The target is a HipA N-terminal subdomain 1 domain-containing protein from Acinetobacter.

Target sequence: MSEQKYHWYLIGYTFNDKSNNGNTRNFSIQLPLETFLPPVSKSKLNELSIIGAEWIQKNDPATQPENLFAISICYLGEMTQSQFNA

Starting nanobody, numbered sequentially along the chain: EVQLLESGGGEVQPGGSLRLSCAASGFTFSDYTMSWYRQAPGKQREWVSTILTGGLIYYAESVKGRFTISRDNAKNTLYLQMSSLRAEDTAVYYCARLGLKYTGNSPQVHIVWGQGTLVTVKP

A model of the two together, with the target as the first chain:
């Protein structure tokens, strides 16, 4: 049996929450990708920001984010989901 | 079945305008993030713009200020208003539905593509 390997990233985000007086909030996601992400163009940064926006809407649907963008990208390595969860 | 049907493409002079539409069916349109992509002859498909369910909008730098993405959830339709068109905007334009599948807090990206509509900006 074999298990799919991914390139794992920890991606940090910032946004202003309109539902909470525009207060700045931060969060991160653990993002598995099938391909190695670099080089990271401005277009790719926008795609990463879209992923973060989708994540926060699913996980905290009361938020009304403005100015949401990725602020950090950390490469964690190539590993399976099981290895990542170990 | 999920279907995305683009329309509104055609020929236009430089500096002109076009409005693209994408009719969506087979899913709850208002629950999904929607995007436009384009592919010029001999080039890789590139991202153009995205609109999220909550109203967040992102543009590629090359189209910022000239293109406007919008959606009408009552009509299940995504739009791209294009103005100040240039020769380099010539491409097949694709509607796309972005979905995230989750294993816990670990999202995986899934995209459903439309068939495309050709935009030609005459030299």
């Amino acid at each position: 049996m074999s298990e799919q390997k991914y390139h794992w990233y920890l991606i940090g985000y910032t946004f202003n929450d309109k539902s909470n007086n525009g207060n700045t909030r931060n969060f991160s996601i653990q993002l598995p990708l099938e391909t190695f992400l670099p080089p990271v163009s401005k277009s790719k940064l926008n795609e990463l920001s879209i992923i973060g926006a989708e994540w926060i809407q699913k996980n905290d649907p009361a938020t009304q984010p403005e100015n949401l963008f990725a602020i950090s990208i950390c490469y964690l390595g190539e590993m399976t989901q099981s290895q990542f969860n170990a | 079945e999920v279907q995305l049907l683009e329309s509104g493409g055609g020929e236009v002079q430089p500096g002109g305008s076009l409005r693209l539409s994408c009719a969506a069916s087979g899913f709850t349109f208002s629950d999904y993030t929607m995007s436009w992509y384009r592919q010029a002859p001999g080039k890789q498909r590139e991202w153009v713009s995205t609109i999220l369910t909550g109203g967040l909008i992102y543009y590629a730098e090359s189209v910022k200020g000239r293109f406007t993405i919008s959606r009408d959830n009552a009509k299940n339709t995504l739009y791209l208003q294009m103005s100040s068109l240039r020769a380099e905007d010539t491409a097949v334009y694709y509607c796309a539905r972005l979905g995230l599948k989750y294993t816990g807090n670990s999202p995986q990206v899934h995209i459903v593509w439309g068939q495309g509509t050709l935009v030609t900006v005459k030299p």

All structures and outcomes here are computed predictions, and none is an experimental measurement.

The first mutant carries L52S and L56S, trading two hydrophobic leucines in the binder's CDR2 for small polar serines. The starting design has no reliable placement on the target, so the leucines' partners are unknown. Predicted binding is reduced. The mutant cannot be placed either, leaving no contacts to explain the drop, and the start remains the working design.

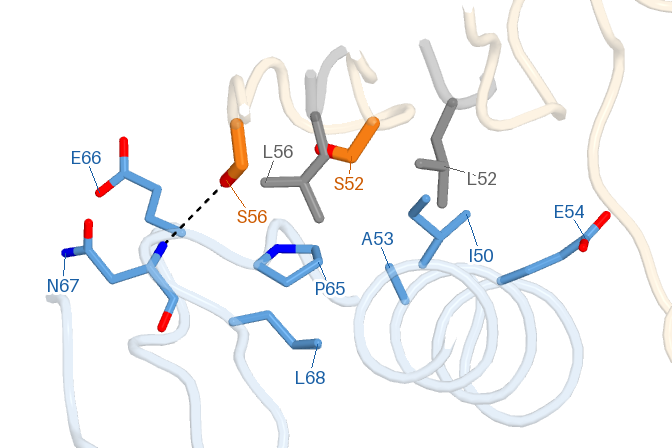
L52S and L56S near target I50, A53 and P65, with old side chains gray, new ones orange and target residues blue. Throughout, dashed lines are the polar contacts of just the one model drawn; the description keeps to bonds found in a majority of the models.

Q108W puts a large aromatic ring in CDR3, replacing a glutamine whose contacts are also unknown. The predicted effect is negative. The binding mode is still uncertain and offers no structural reason, and Q108 stays.

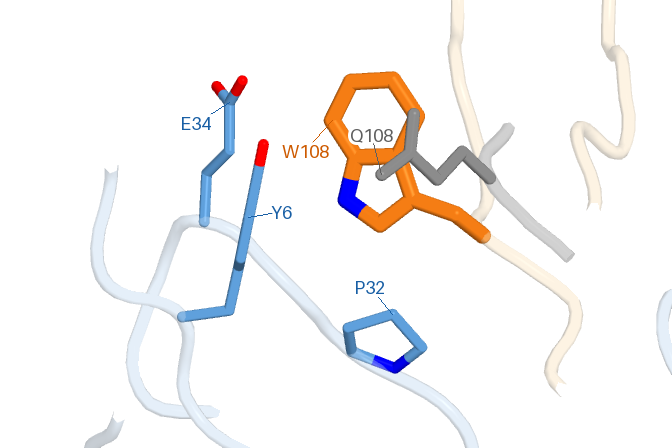
Q108W near target Y6, P32 and E34.

G54K gives a CDR2 glycine, again with no assignable partner, a long, positively charged side chain. Predicted binding is greatly improved, and the complex is now modelled with confidence. Binder K54 lies against target Q57, hydrogen-bonds to it through its own backbone, and also bonds to the backbone of target P61 and T63. Reaching this loop may help anchor CDR2. The swap enters the working design.

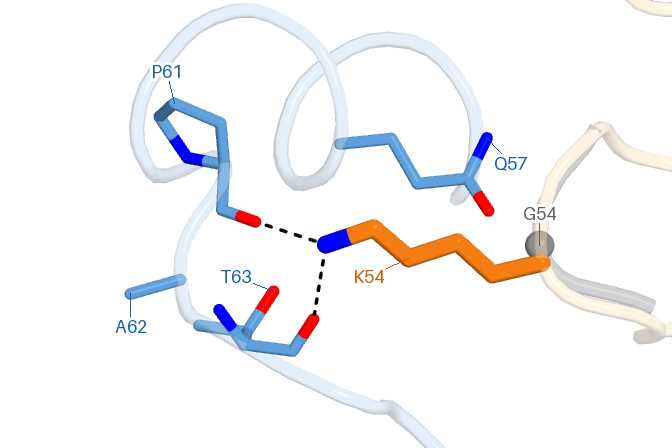
G54K beside target Q57, P61 and T63.

L100I and P107V come together in CDR3, where L100 rests on target E54 and W55, and P107 on W55. The predicted effect is positive, and both are carried forward. I100 keeps the leucine's partners and adds target K58. V107 touches target I29 and W55 and forms a main-chain hydrogen bond with Q30. Valine has the backbone NH that proline lacks, which plausibly suits pairing with this target strand, though the gain cannot be assigned to either swap alone.

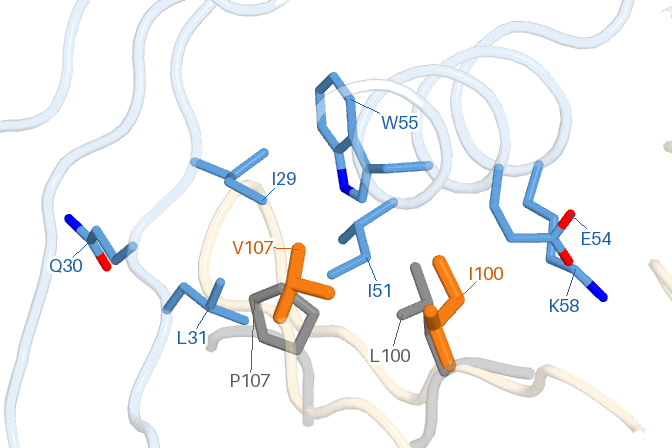
L100I and P107V among target I29, Q30, E54, W55 and K58.

Y102Q replaces a CDR3 tyrosine that covers target W55, K58 and N59 and hydrogen-bonds to the backbone of the latter two. Predicted binding is reduced. Glutamine retains only the W55 contact, suggesting that the broad ring fits this end of the target helix better. Y102 is kept.

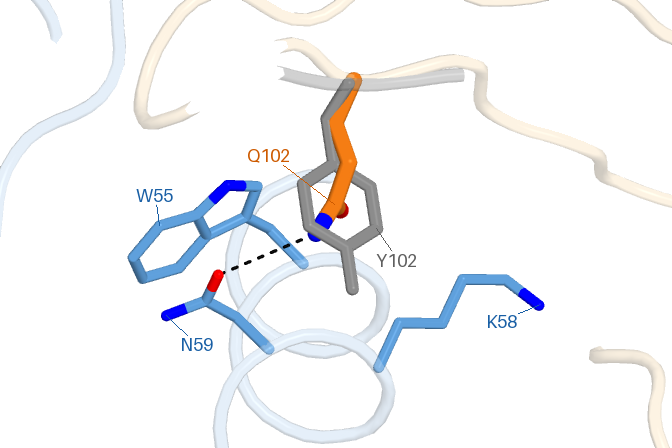
Y102Q beside target W55, K58 and N59.

The next mutant combines T53S in CDR2 with S106T in CDR3. Binder T53 only grazes target Q57, while S106 hydrogen-bonds to target Q30. Predicted binding is improved, and the working design takes both swaps. S53 has no persistent partner, whereas T106 keeps the Q30 bond and adds packing against target W8. Threonine's extra methyl group is a plausible contributor, but neither swap is tested separately.

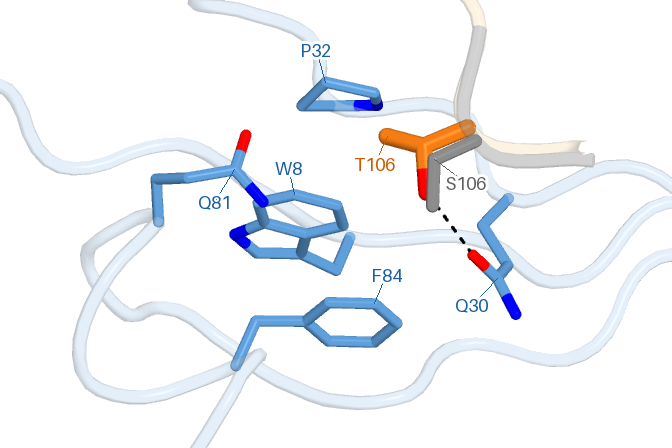
S106T near target W8, Q30 and P32.

T50N and N105R alter CDR2 and CDR3, respectively. Binder T50 sits on target I50, and N105 lies against target I29, Q30 and W55 while bonding to the backbone of S28 and Q30. The pair has a negative predicted effect and is set aside. N50 still meets target I50. R105 keeps those bonds and the W55 contact and adds a bond to S28, but no longer packs with I29 or Q30. A looser fit along the strand may contribute, as may a more polar residue against the isoleucine.

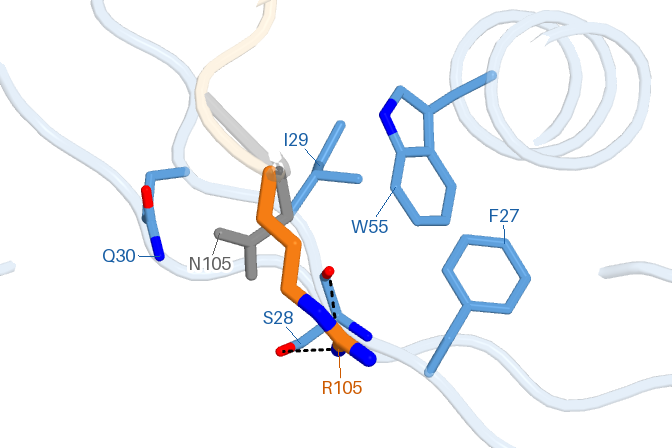
N105R alongside target S28, I29, Q30 and W55.

V107F and Q108F place adjacent phenylalanines in CDR3. V107 contacts target I29 and W55 and pairs with the Q30 backbone, while Q108 just brushes target Y6 and P32. Predicted binding is reduced. F107 preserves the valine's contacts and F108 packs against target Y6, P32 and Q81, so the local contacts do not explain the loss. Contacts shift as far away as CDR2 and the framework, hinting that the added bulk changes how the binder sits.

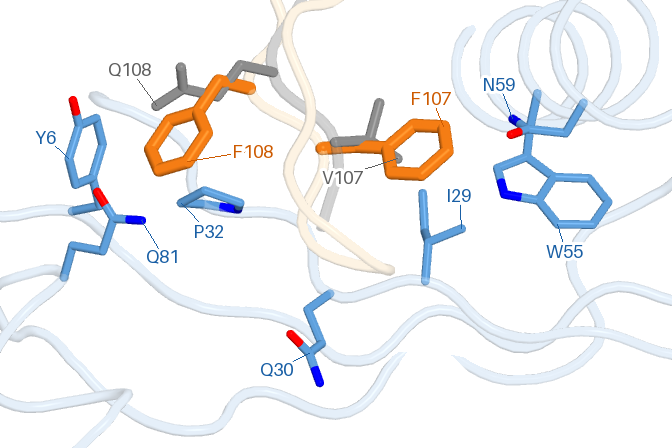
V107F and Q108F among target Y6, I29, P32, W55 and Q81.

Y102R and V107Q change two CDR3 residues that share target W55, the tyrosine also touching K58 and N59, and the valine I29 and Q30. The predicted effect is strongly negative, and the binder no longer settles into a reliable position. Losing aromatic and aliphatic packing around W55 may be responsible, although the share of each swap is unknown.

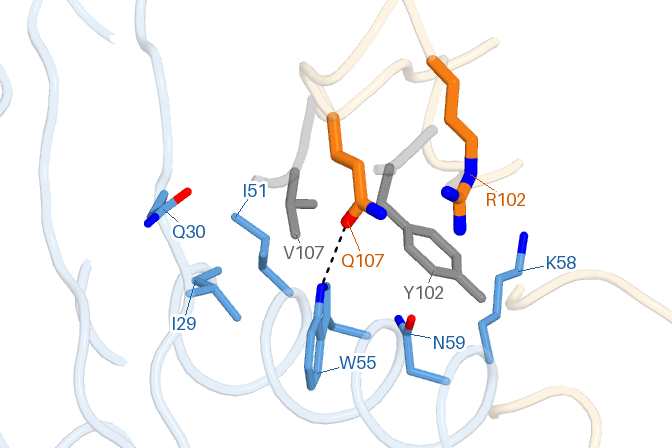
Y102R and V107Q near target I29, W55, K58 and N59.

Y102G removes the side chain that spans target W55, K58 and N59. This reduces predicted binding. Glycine makes no lasting contact, and nearby hydrogen bonds from binder G104 to target W55 and from binder N105 to target S28 disappear. The tyrosine probably helps position the loop as well as supplying its own packing.

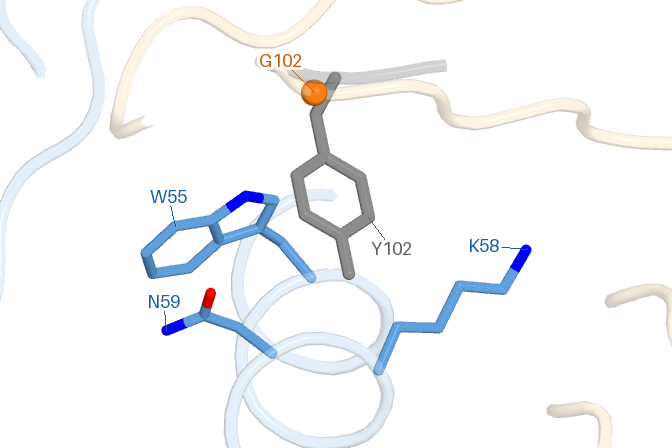
Y102G beside target W55, K58 and N59.

Y102I is paired with V109K, changing the same tyrosine and a CDR3 valine that rests on target I51. Predicted binding is sharply reduced. I102 touches target W55 and K58 but loses N59 and the hydrogen bond to the K58 backbone. K109 still meets target I51, now bringing a charge to a hydrophobic contact. That mismatch could compound the loss of the ring, but the two effects are not separated.

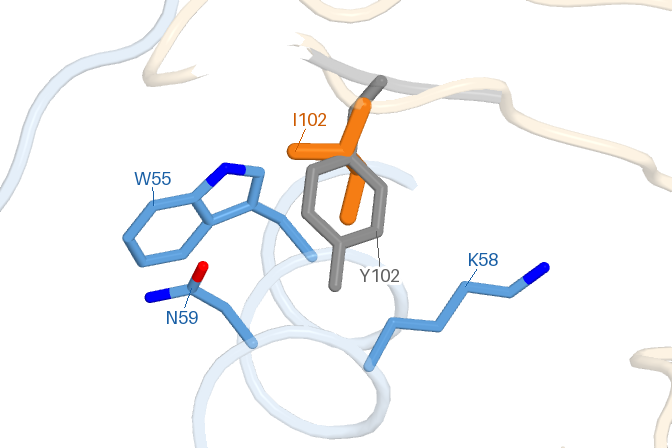
Y102I near target W55, K58 and N59.

Y58L and Y102D replace two binder tyrosines. Y58, in CDR2, lies on target I50 and bonds to the L68 backbone, while Y102 covers target W55, K58 and N59. The predicted effect is negative. L58 keeps only the I50 contact. D102 touches target W55 and K58, hydrogen-bonds to W55 and N59, and forms a salt bridge with K58. These polar interactions apparently do not make up for losing both rings, perhaps because a carboxylate is costly to remove from water.

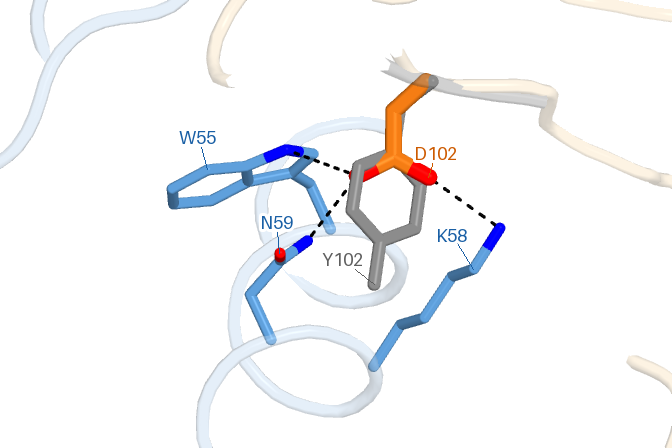
Y102D with target W55, K58 and N59.

K54R exchanges one positive side chain for another in CDR2, where the lysine leans on target Q57 and bonds to the P61 backbone. Predicted binding is essentially unchanged. Arginine keeps both interactions and adds a bond to the backbone of target T63. Either long hydrogen-bond donor seems to serve, and the working design retains K54.

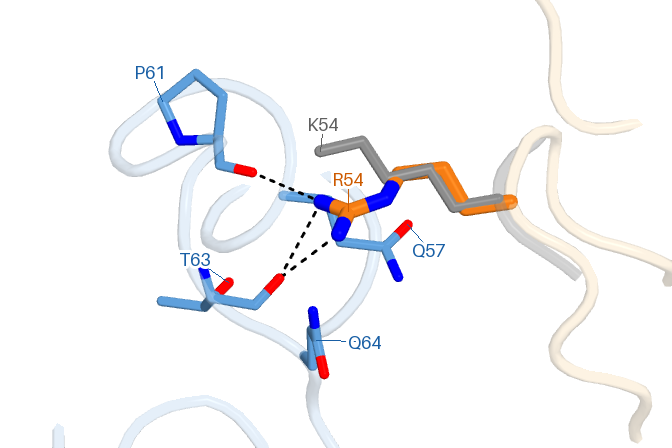
K54R beside target Q57, P61 and T63.

Y102G returns, this time with Q108R. The tyrosine contacts target W55, K58 and N59, and the glutamine lightly touches target Y6 and P32. Together they have a negative predicted effect. R108 packs with Y6 and P32 and hydrogen-bonds to target Q81, but G102 hardly reaches W55, and binder G104 again loses its bond to that residue. Whatever arginine adds appears too little to offset the missing tyrosine.

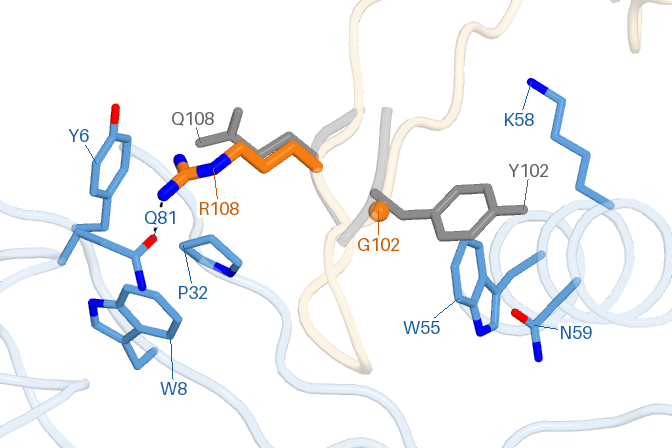
Y102G and Q108R among target Y6, P32, W55, K58 and Q81.

L56T puts a smaller, more polar residue in place of a CDR2 leucine that skims target A53, Q57 and P65. The predicted effect is about neutral, and L56 stays. Threonine has no consistent partner, which fits a peripheral position. The bonds from binder K54 to target P61 and binder Y58 to target L68 also lapse, suggesting that neither is essential.

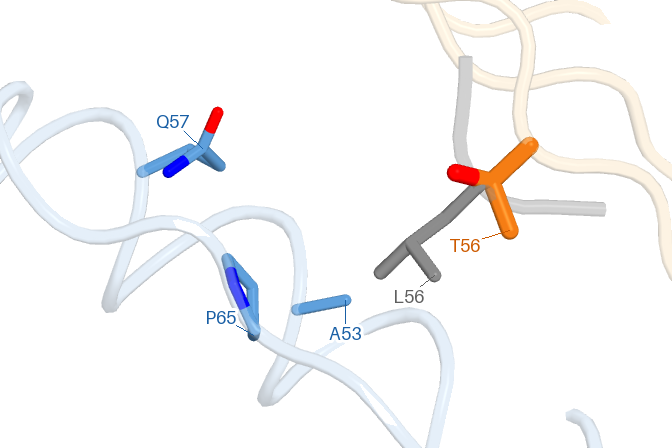
L56T near target A53, Q57 and P65.

Y58I and L98I introduce isoleucines into CDR2 and CDR3. Binder Y58 contacts target I50 and the L68 backbone, while L98 makes only marginal contact with I50. Predicted binding is reduced. I58 packs against target N46 and I50 without the hydrogen bond, and I98 grazes target I51 and E54. Both aliphatic replacements of binder Y58 accompany a loss, so the ring may be preferred, but each comes with a second swap.

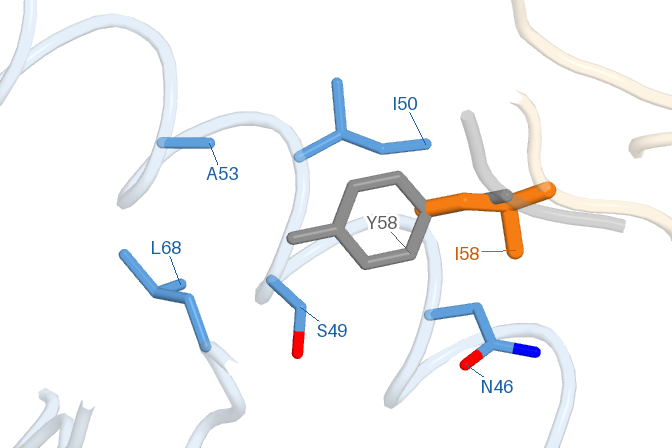
Y58I near target N46, I50 and L68.

G104F adds a ring to a CDR3 glycine whose backbone hydrogen-bonds to target W55. Predicted binding stays about the same. The bond persists and the phenylalanine finds no new partner, so its side chain probably points away from the target. The working design keeps G104.

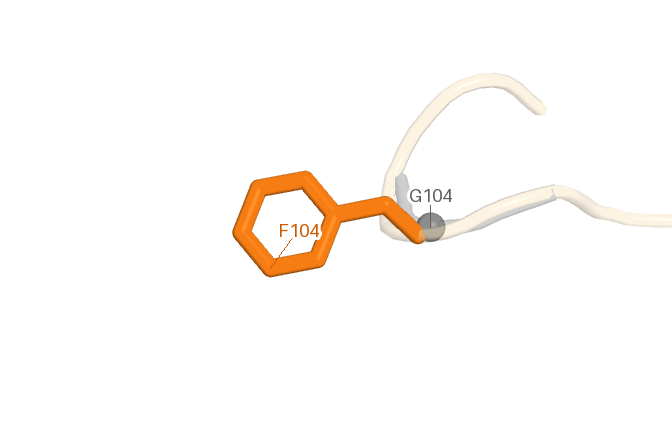
G104F, with no target residue close enough to be drawn.

V107E introduces a negative charge where the CDR3 valine sits against target I29 and W55 and pairs with the Q30 backbone. Predicted binding is greatly reduced, and the complex can no longer be modelled reliably. Glutamate still has a backbone NH, so the likely problem is its carboxylate facing two hydrophobic side chains. V107 is retained.

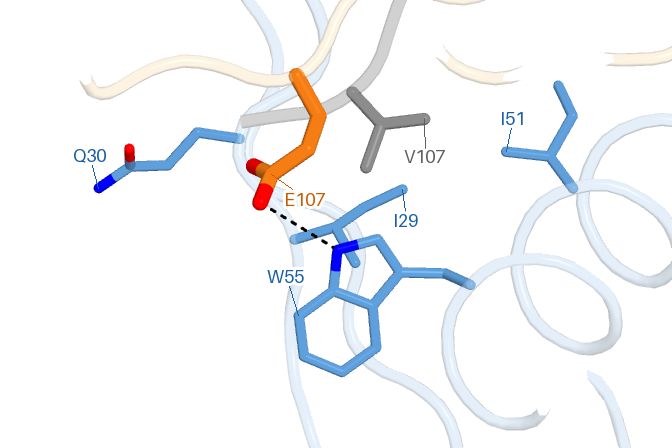
V107E near target I29, Q30, I51 and W55.

The best design overall carries G54K, L100I, P107V, T53S and S106T. Its predicted binding is greatly improved over the start, and its interface is modelled with confidence.

Final sequence: EVQLLESGGGEVQPGGSLRLSCAASGFTFSDYTMSWYRQAPGKQREWVSTILSKGLIYYAESVKGRFTISRDNAKNTLYLQMSSLRAEDTAVYYCARLGIKYTGNTVQVHIVWGQGTLVTVKP

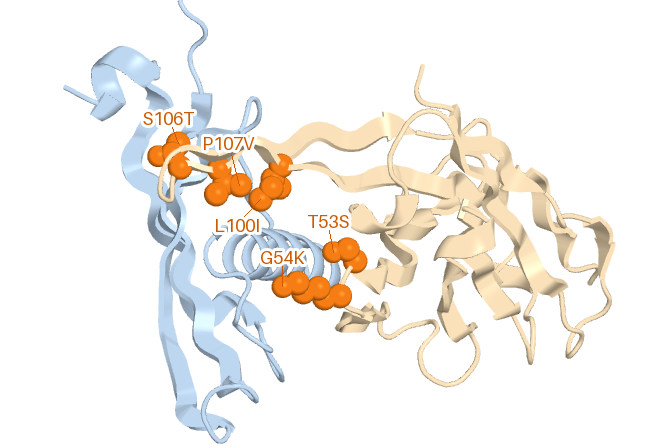
The whole final complex, with the target pale blue, the binder pale orange and side chains that differ from the start as orange spheres.

The predictions favor a binder whose CDR3 gathers around target W55 and runs along the strand from S28 to Q30. At binder position 102, tyrosine outperforms glutamine and glycine, and no paired mutant makes up for its removal. Position 107 suits a compact hydrophobic residue with a free backbone NH, such as valine. Binder I100 and V109 add aliphatic packing on the target helix, while N105 and T106 supply modestly sized polar groups that bond to the strand.

In CDR2, the predictions favor lysine or arginine at position 54, reaching past target Q57 toward the adjoining loop. Binder T50 and Y58 join framework W47 in covering target I50. Binder T33 and Y37 hydrogen-bond to target E54 and E47, respectively, although neither they nor W47 are varied. Binder position 56 tolerates threonine, and 104 tolerates phenylalanine.

The clearest things to avoid are a negative charge at binder position 107 and loss of the tyrosine at 102. Larger residues at 108 bring no predicted gain in any mutant tried. Lysine at 109, arginine at 105, aliphatic residues at 58 and serines at 52 and 56 also look unfavorable, though that evidence comes only from paired swaps.